Q: Which surface of the target, a UspA domain-containing protein, does this 65-residue minibinder cover?
Target: MRIRGRVLEQDTTKTILLPICGTEVDESAFSVAAWLAKASKSSVRALHVIEVSRDKPLDADLGEEADVGEQILEKIENLAKAEKCPIQAGIIQARSAGHAIVQEAQIRNVQTIVLGTSKIKGTAGDYFGRTVSHILRNSDCDVIIWRGGTYGQVSTERVE
Starting binder: MKRSKVKVEKGIIKAKIEDEEIEAKNNIIFNDGDYLYVIKGDEIYTFPLEKDKKKFPKEVLKYLR

Predicted complex (target, then binder):
């Protein structure tokens, strides 16, 4: 058990977990993660989760979805290469993206989770949505939620 | 400077944003409109976003662990 006031200078290699869903928010979420990784001398772990319906085995052959997932991660890997950001990427199949992300953060001893979202304020229900709310309630690390994609919201406008 | 209602109960952050409640075990940073919000413990801090709207304010690093 570590005691407060004792610091190992080489002890902290930090990982930033970046879930990627294949939408335009991915690039802006990656930009936040990459910036944070540079500022904190850490690396990015990009994760794409394929949710498997309960009607199918968890290890079902989802070849088309896996091919799409590889394309999604390749785009992020290319962005990371261009910015010289250390990155590792992976695809997993799970029943729930929220549970998978929390578990991955625990297994990898993740310091920060960066989530991209395009949720439009004013839609009914959960402010962040089911997956993000689950991550917030259950993660042992800080969470950044970034809405940087195209906003398709209707806002109160001045008279036109 | 205005603060939204935030409280901590047994290590769980509870915040109300408009009509919605959120719960979190740890600090939350998110943008909404032209502002960035940092919820840390029972406090909320607000930062204006720059014109490009896609960059994280460097001052927020003070609130990350």
């Amino acid at each position: 058990m570590r005691i407060r006031g004792r610091v190992l200078e080489q002890d902290t290699t930090k990982t930033i977990l970046l879930p990627i869903c294949g939408t335009e928010v991915d690039e802006s979420a990656f930009s936040v993660a990459a910036w944070l990784a540079k500022a904190s001398k850490s690396s990015v772990r990009a994760l794409h989760v394929i949710e498997v319906s309960r009607d199918k085995p968890l290890d079902a052959d989802l070849g088309e979805e896996a091919d799409v997932g590889e394309q999604i991660l390749e785009k992020i890997e290319n962005l990371a290469k261009a910015e010289k950001c250390p990155i590792q990427a992976g695809i997993i199949q799970a029943r729930s993206a929220g549970h998978a992300i929390v578990q991955e953060a625990q297994i990898r001893n993740v310091q920060t989770i960066v989530l991209g979202t395009s949720k439009i304020k004013g839609t009914a229900g959960d402010y962040f949505g089911r997956t993000v709310s689950h991550i917030l309630r259950n993660s042992d690390c800080d969470v950044i939620i970034w809405r940087g994609g195209t906003y398709g919201q209707v806002s109160t406008e001045r008279v036109e | 400077m205005k603060r939204s209602k935030v409280k901590v109960e047994k290590g769980i952050i509870k915040a109300k944003i408009e009509d919605e409640e959120i719960e979190a075990k740890n600090n939350i940073i998110f943008n909404d409109g032209d502002y960035l919000y940092v919820i840390k413990g029972d406090e909320i801090y607000t930062f204006p976003l720059e014109k490009d709207k896609k960059k994280f304010p460097k001052e927020v690093l003070k609130y990350l662990r």

A: It covers the target's strand from Val143 to Arg147, the stretch from Leu136 to Asp142 before it, a loop bearing Tyr127 and Phe128, and a helix bearing Val32 and Trp35. All structures and outcomes here are computed predictions, untested by experiment. Each variant is compared with the template, the best design so far.

Q: Were the binder to carry F56M, how would it fare?

A: Likely on par with the template. The binder's loop residue Phe56 lies against the target's Val32, Trp35, Ile144 and Trp146. Methionine keeps only the tryptophans, which suggests that a flexible hydrophobic side chain is enough here. Phe56 stays.

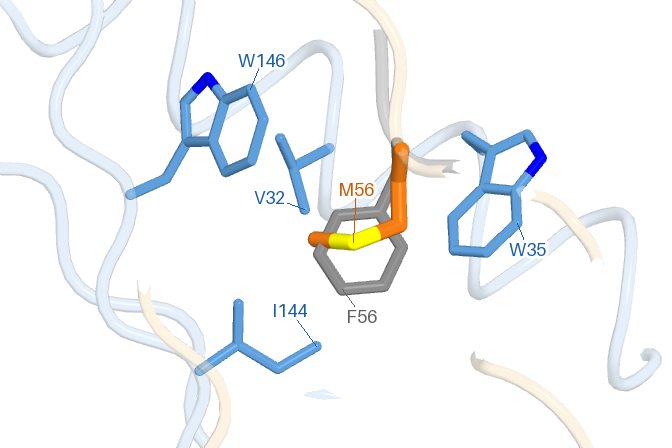
F56M beside the target's Val32, Trp35, Ile144 and Trp146, with the old side chain gray, the new one orange and target residues blue. Here and below, any dashes link polar atoms that lie close in one sampled model; the discussion ignores those that don't recur across predictions.

Q: If we swap in A24F, does the binder hold on any differently?

A: Yes, it is predicted to lose hold. Either side chain on this binder strand touches the target's Leu136, but with phenylalanine the pose shifts. The binder's Lys25 loses its backbone hydrogen bond to Leu136, and its Asn27 the bond to the target's Asp142. The ring probably needs more room than there is, so Ala24 stays.

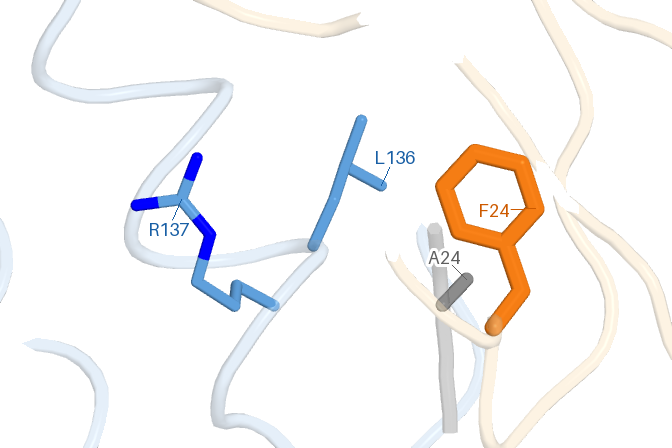
A24F with the target's Leu136 and Arg137.

Q: With E20V and K25R, is binding tightened or loosened?

A: Loosened, by the look of the prediction, so neither is kept. On the binder, Val20 adds the target's Phe128 to an existing Tyr127 contact, and Arg25 preserves lysine's salt bridge to the target's Asp140. Elsewhere, the binder's Asp32 loses its hydrogen bond to Tyr127 and its salt bridge to the target's Arg147. That may be the cost, though neither substitution can be singled out.

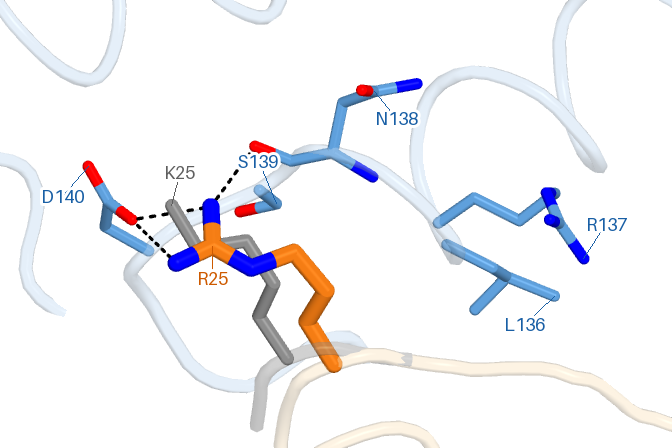
K25R with the target's Leu136 through Asp140.

Q: Do K25T and N27Y make the binder bind better?

A: No, predicted binding is far worse, and both are dropped. In the template's loop, Lys25 pairs its charge with the target's Asp140, and Asn27 hydrogen-bonds to the target's Asp142. Threonine has no charge and tyrosine is much bulkier, so either might matter. The variant cannot be placed reliably enough to describe new contacts.

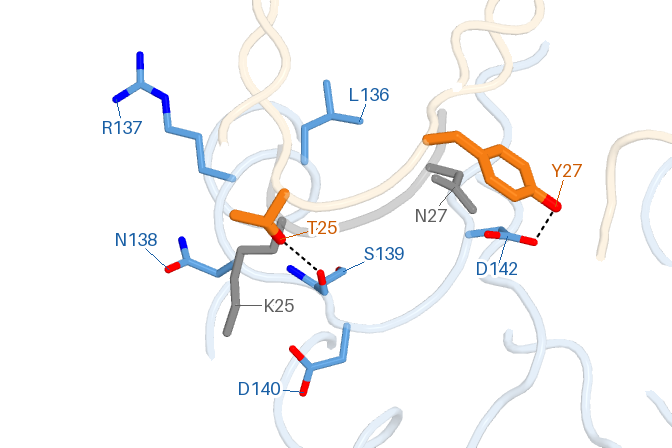
K25T and N27Y with the target's Leu136 through Asp140, and Asp142.

Q: What happens to affinity when I28V and L64M are introduced?

A: Predicted affinity rises, and this becomes the template. The binder's strand residue 28 still touches the target's Leu136 with a smaller side chain. Its helix residue 64 trades the target's Leu36 for Asp142. The contacts offer no clear reason for the gain, and the credit belongs to the pair.

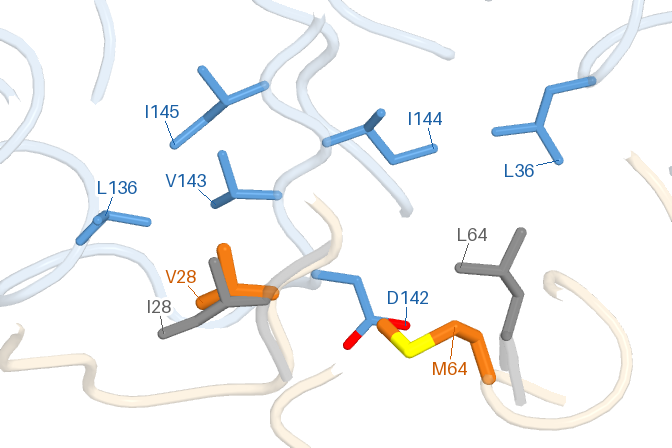
L64M and I28V with the target's Leu36, Leu136 and Asp142 through Ile145.

Q: How would the binder fare with V28M?

A: Likely worse than the template, so Val28 stays. Methionine reaches the target's Phe128 as well as Leu136, but the binder's Asp32 loses its hydrogen bond to the target's Tyr127. Valine and isoleucine both branch close to the backbone, which suits a strand and may matter more here than reach.

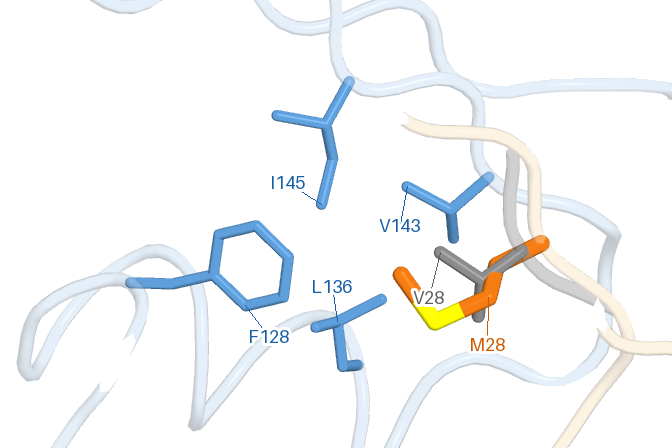
V28M with the target's Phe128, Leu136, Val143 and Ile145.

Q: Does swapping in E20Y and L61K change its hold?

A: Not really; the prediction is about the same, and neither is kept. The binder's Tyr20 gives up glutamate's hydrogen bond to the backbone of the target's Gly125, keeps Tyr127 and meets Lys121. In the binder's helix, residue 61 moves from the target's Trp35 to Ala39 and Ser40. Other contacts with Tyr127 disappear, so gains and losses may cancel.

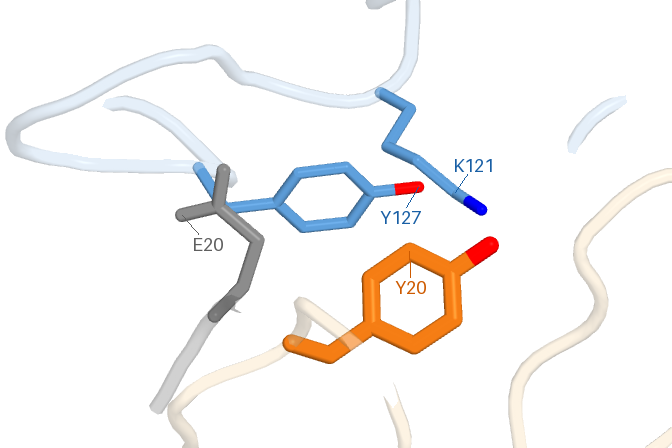
E20Y near the target's Lys121 and Tyr127, with the old binder laid onto the new pose.

Q: Do F30L and K58L tighten or loosen binding?

A: Seemingly neither, in the model, so the template stands. The binder's strand residue Phe30 touches the target's Tyr127, Phe128 and Ile145, while leucine reaches only Ile145. Binder residue 58 rests against the target's Trp35 either way. The aromatic contacts seem dispensable, unless Leu58 compensates.

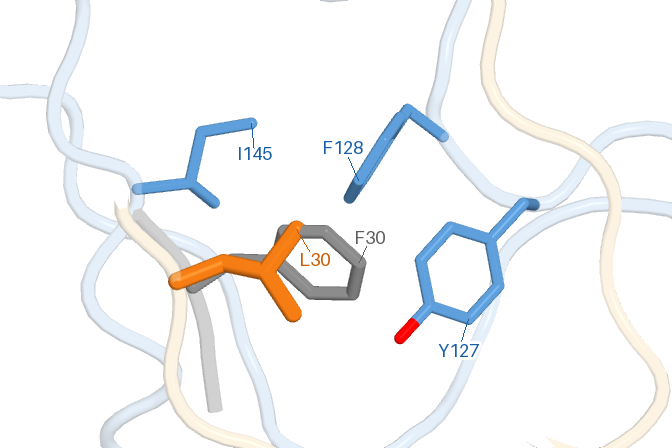
F30L with the target's Tyr127, Phe128 and Ile145.

Q: Does K55E improve binding?

A: No, predicted binding stays about the same, and it is not kept. The binder's loop residue Lys55 only grazes the target's Trp146, and glutamate finds no lasting partner. With so little contact, charge here probably matters little.

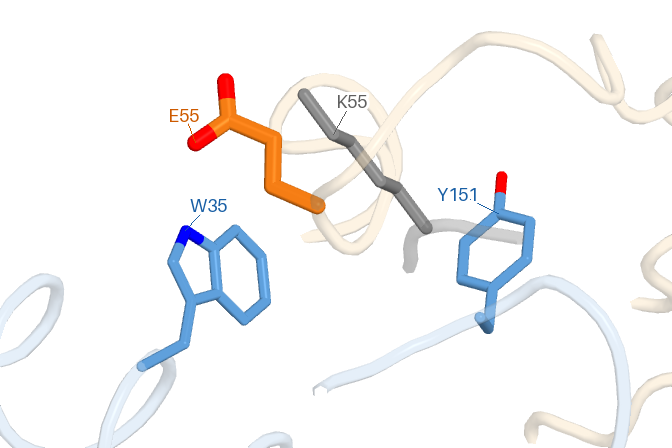
K55E with the target's Trp35 and Tyr151.

Q: What do K25E and K55N do to affinity?

A: Predicted affinity falls sharply, and both are dropped. No dependable placement emerges, so the new contacts are unknown. Glutamate at binder position 25 would put a negative charge where lysine pairs with the target's Asp140. Since position 55 tolerates a charge reversal, K25E is the likelier cause, though it is not isolated.

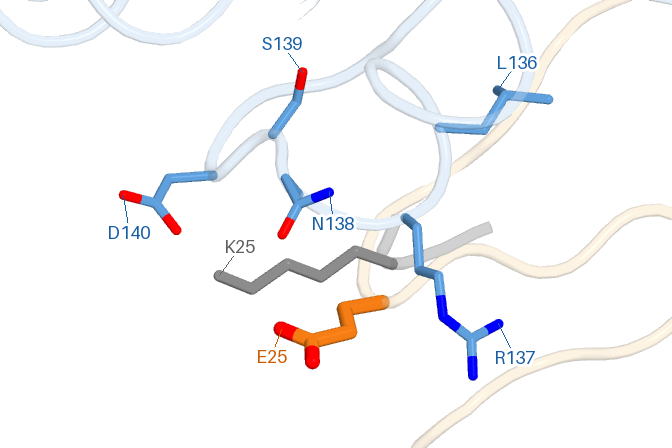
K25E with the target's Leu136 through Asp140.

Q: Were the binder to carry K54F and K55P, how would it compare?

A: Likely better, and it becomes the template. The binder's Lys54 touches the target's Tyr151, whereas Phe54 settles against Ser31, Val32 and Trp146. Pro55 turns a glancing contact into packing against the target's Val32, Trp35 and Trp146. Two nonpolar rings plausibly suit this greasy patch better than lysines, and proline may stiffen the loop. The binder's Glu21 also gains backbone hydrogen bonds to the target's Gly125 and Tyr127.

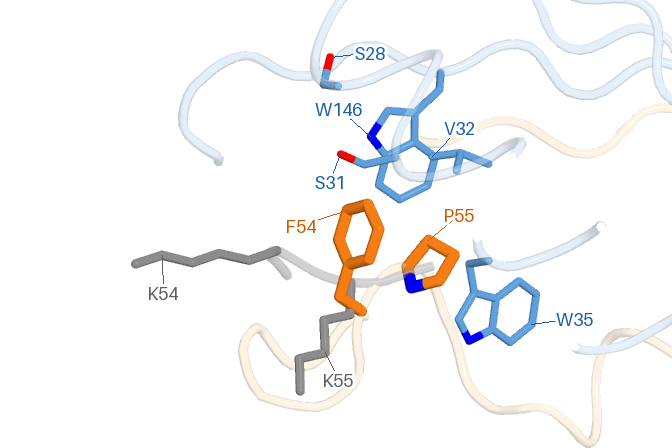
K54F and K55P with the target's Ser28, Ser31, Val32, Trp35 and Trp146, the old binder laid onto the new pose.

Q: If we swap in D52G, does the hold change?

A: Yes, the modelled hold weakens, so Asp52 stays. Neither residue at this binder position keeps any contact with the target, yet the nearby Pro55 loses the target's Val32 and Trp146. Glycine may make the loop too flexible to present its hydrophobic side chains well.

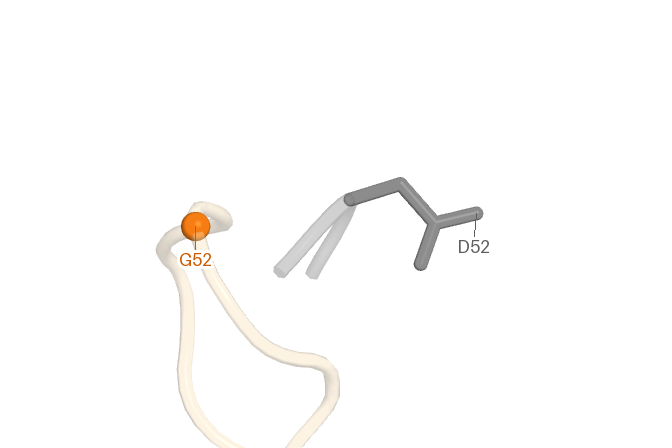
D52G, with the old binder laid onto the new pose and no target residue close enough to draw.

Q: With I29A, is binding tighter or looser?

A: Looser, going by the prediction, so Ile29 stays. This binder residue pairs its backbone with the target's Val143 and Ile145, and alanine preserves those hydrogen bonds. It loses the contact with Ile144, however, suggesting that the strand pairing benefits from hydrophobic packing alongside it.

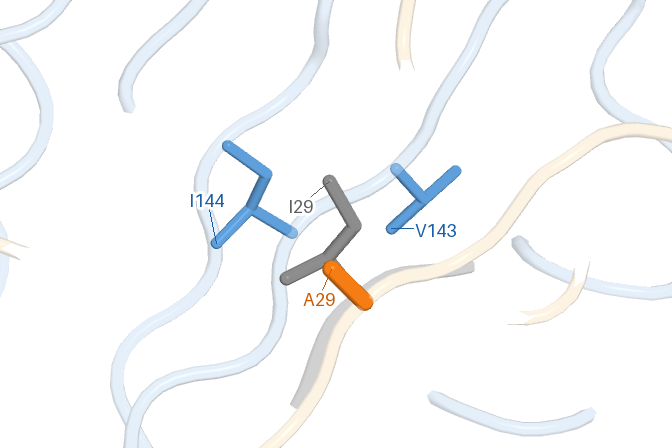
I29A with the target's Val143 and Ile144.

Q: Does the binder bind better with K25F and N27Q?

A: No, it is predicted to bind far worse, and neither is kept. The binder's Phe25 retains the backbone bond to the target's Leu136 but loses Asn138 and the Asp140 salt bridge. Its Gln27 still touches the target's Asp142, without asparagine's hydrogen bond. Losing polar partners for these acidic residues may explain the drop.

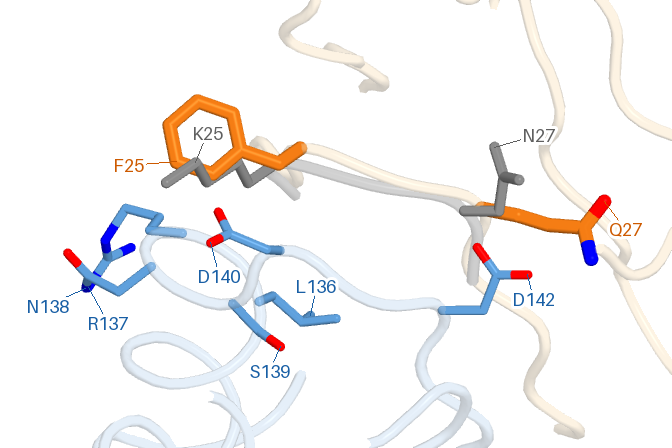
K25F and N27Q with the target's Leu136 through Asp140, and Asp142.

Q: What happens to affinity with L49N?

A: Predicted affinity falls, so Leu49 stays. This binder loop residue leans on the target's Tyr151, while the polar asparagine makes no stable contact. The binder's Glu21 also loses its backbone bonds to the target's Gly125 and Tyr127, so leucine may help steady the wider interface.

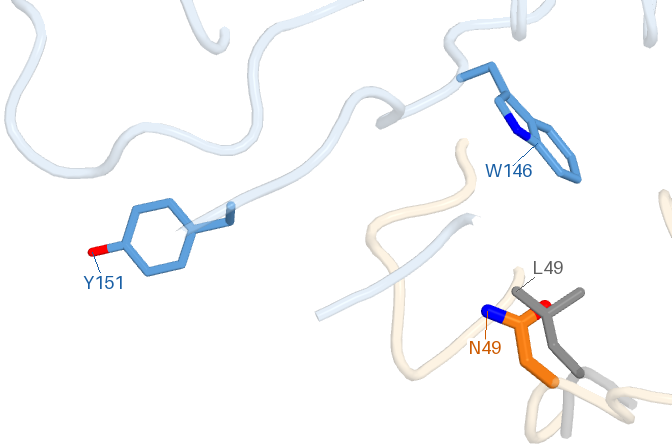
L49N with the target's Trp146 and Tyr151.

Q: How would a binder carrying F56A and R65G fare?

A: Likely worse than the template, so both are dropped. The binder's Phe56 rests on the target's Trp35, which alanine hardly reaches. Binder residue 65 bonds to the target's Asp142 through its backbone either way. Given that methionine is tolerated at 56, lost hydrophobic bulk is a plausible cause, though R65G may contribute.

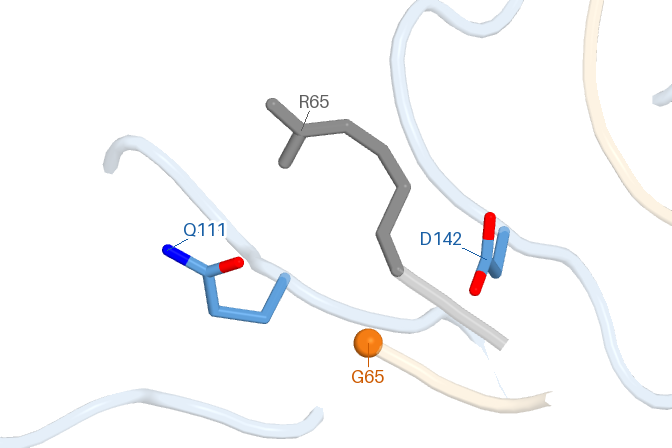
R65G with the target's Gln111 and Asp142.

Q: Does swapping in N27G alter the hold?

A: Yes, the binder is predicted to hold on better, and this becomes the template. Its Gly27 keeps the backbone pairing with the target's Val143 and bonds to Asp142 through the backbone instead of a side chain. The binder's Lys40 gains a salt bridge to Asp142, perhaps because removing the side chain clears the way.

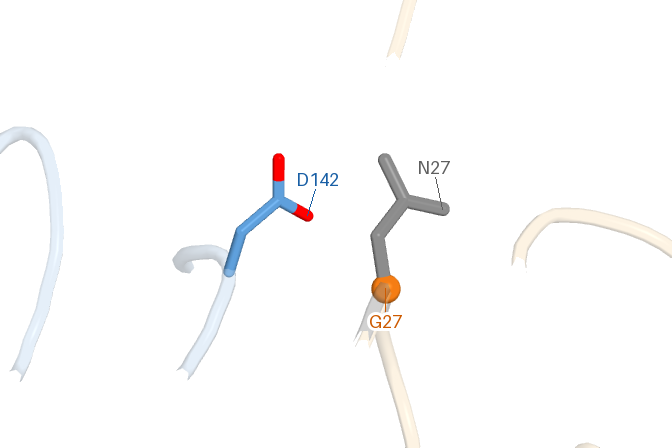
N27G with the target's Asp142.

Q: Which design is best overall?

A: The one carrying N27G, I28V, K54F, K55P and L64M. It is predicted to bind far better than the start, with a confidently modelled interface.
Final binder: MKRSKVKVEKGIIKAKIEDEEIEAKNGVIFNDGDYLYVIKGDEIYTFPLEKDKFPFPKEVLKYMR

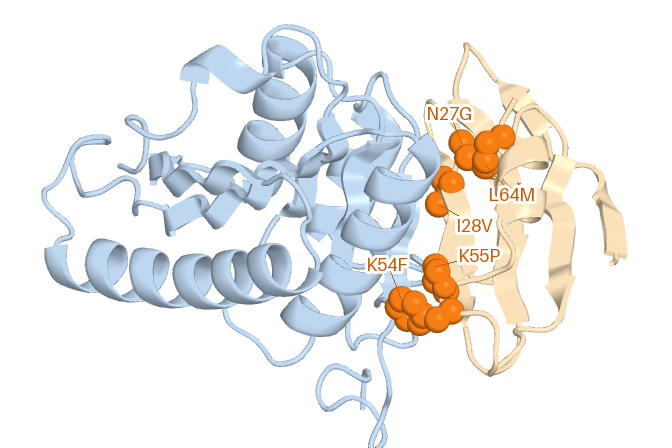
The whole final complex, with the target pale blue, the binder pale orange and side chains that differ from the start as orange spheres.

Q: What does this target want from a binder?

A: The predictions favor a binder strand paired with the target's Val143 and Ile145, with Ile29 covering Ile144 and compact Ala24 and Val28 against Leu136. Facing the target's Asp140 and Asp142, they favor lysine at binder position 25 and glycine at 27, with Lys40 nearby. Every variant lacking the positive charge at 25 fares far worse, though each carries another substitution.

Over the target's Val32, Trp35 and Trp146, they favor nonpolar binder residues: Phe54 and Pro55 together, and a sizeable side chain at 56, with Leu49 and Asp52 retained in that loop. They disfavor a bulky ring at binder position 24, methionine at 28, alanine at 29, asparagine at 49 and glycine at 52.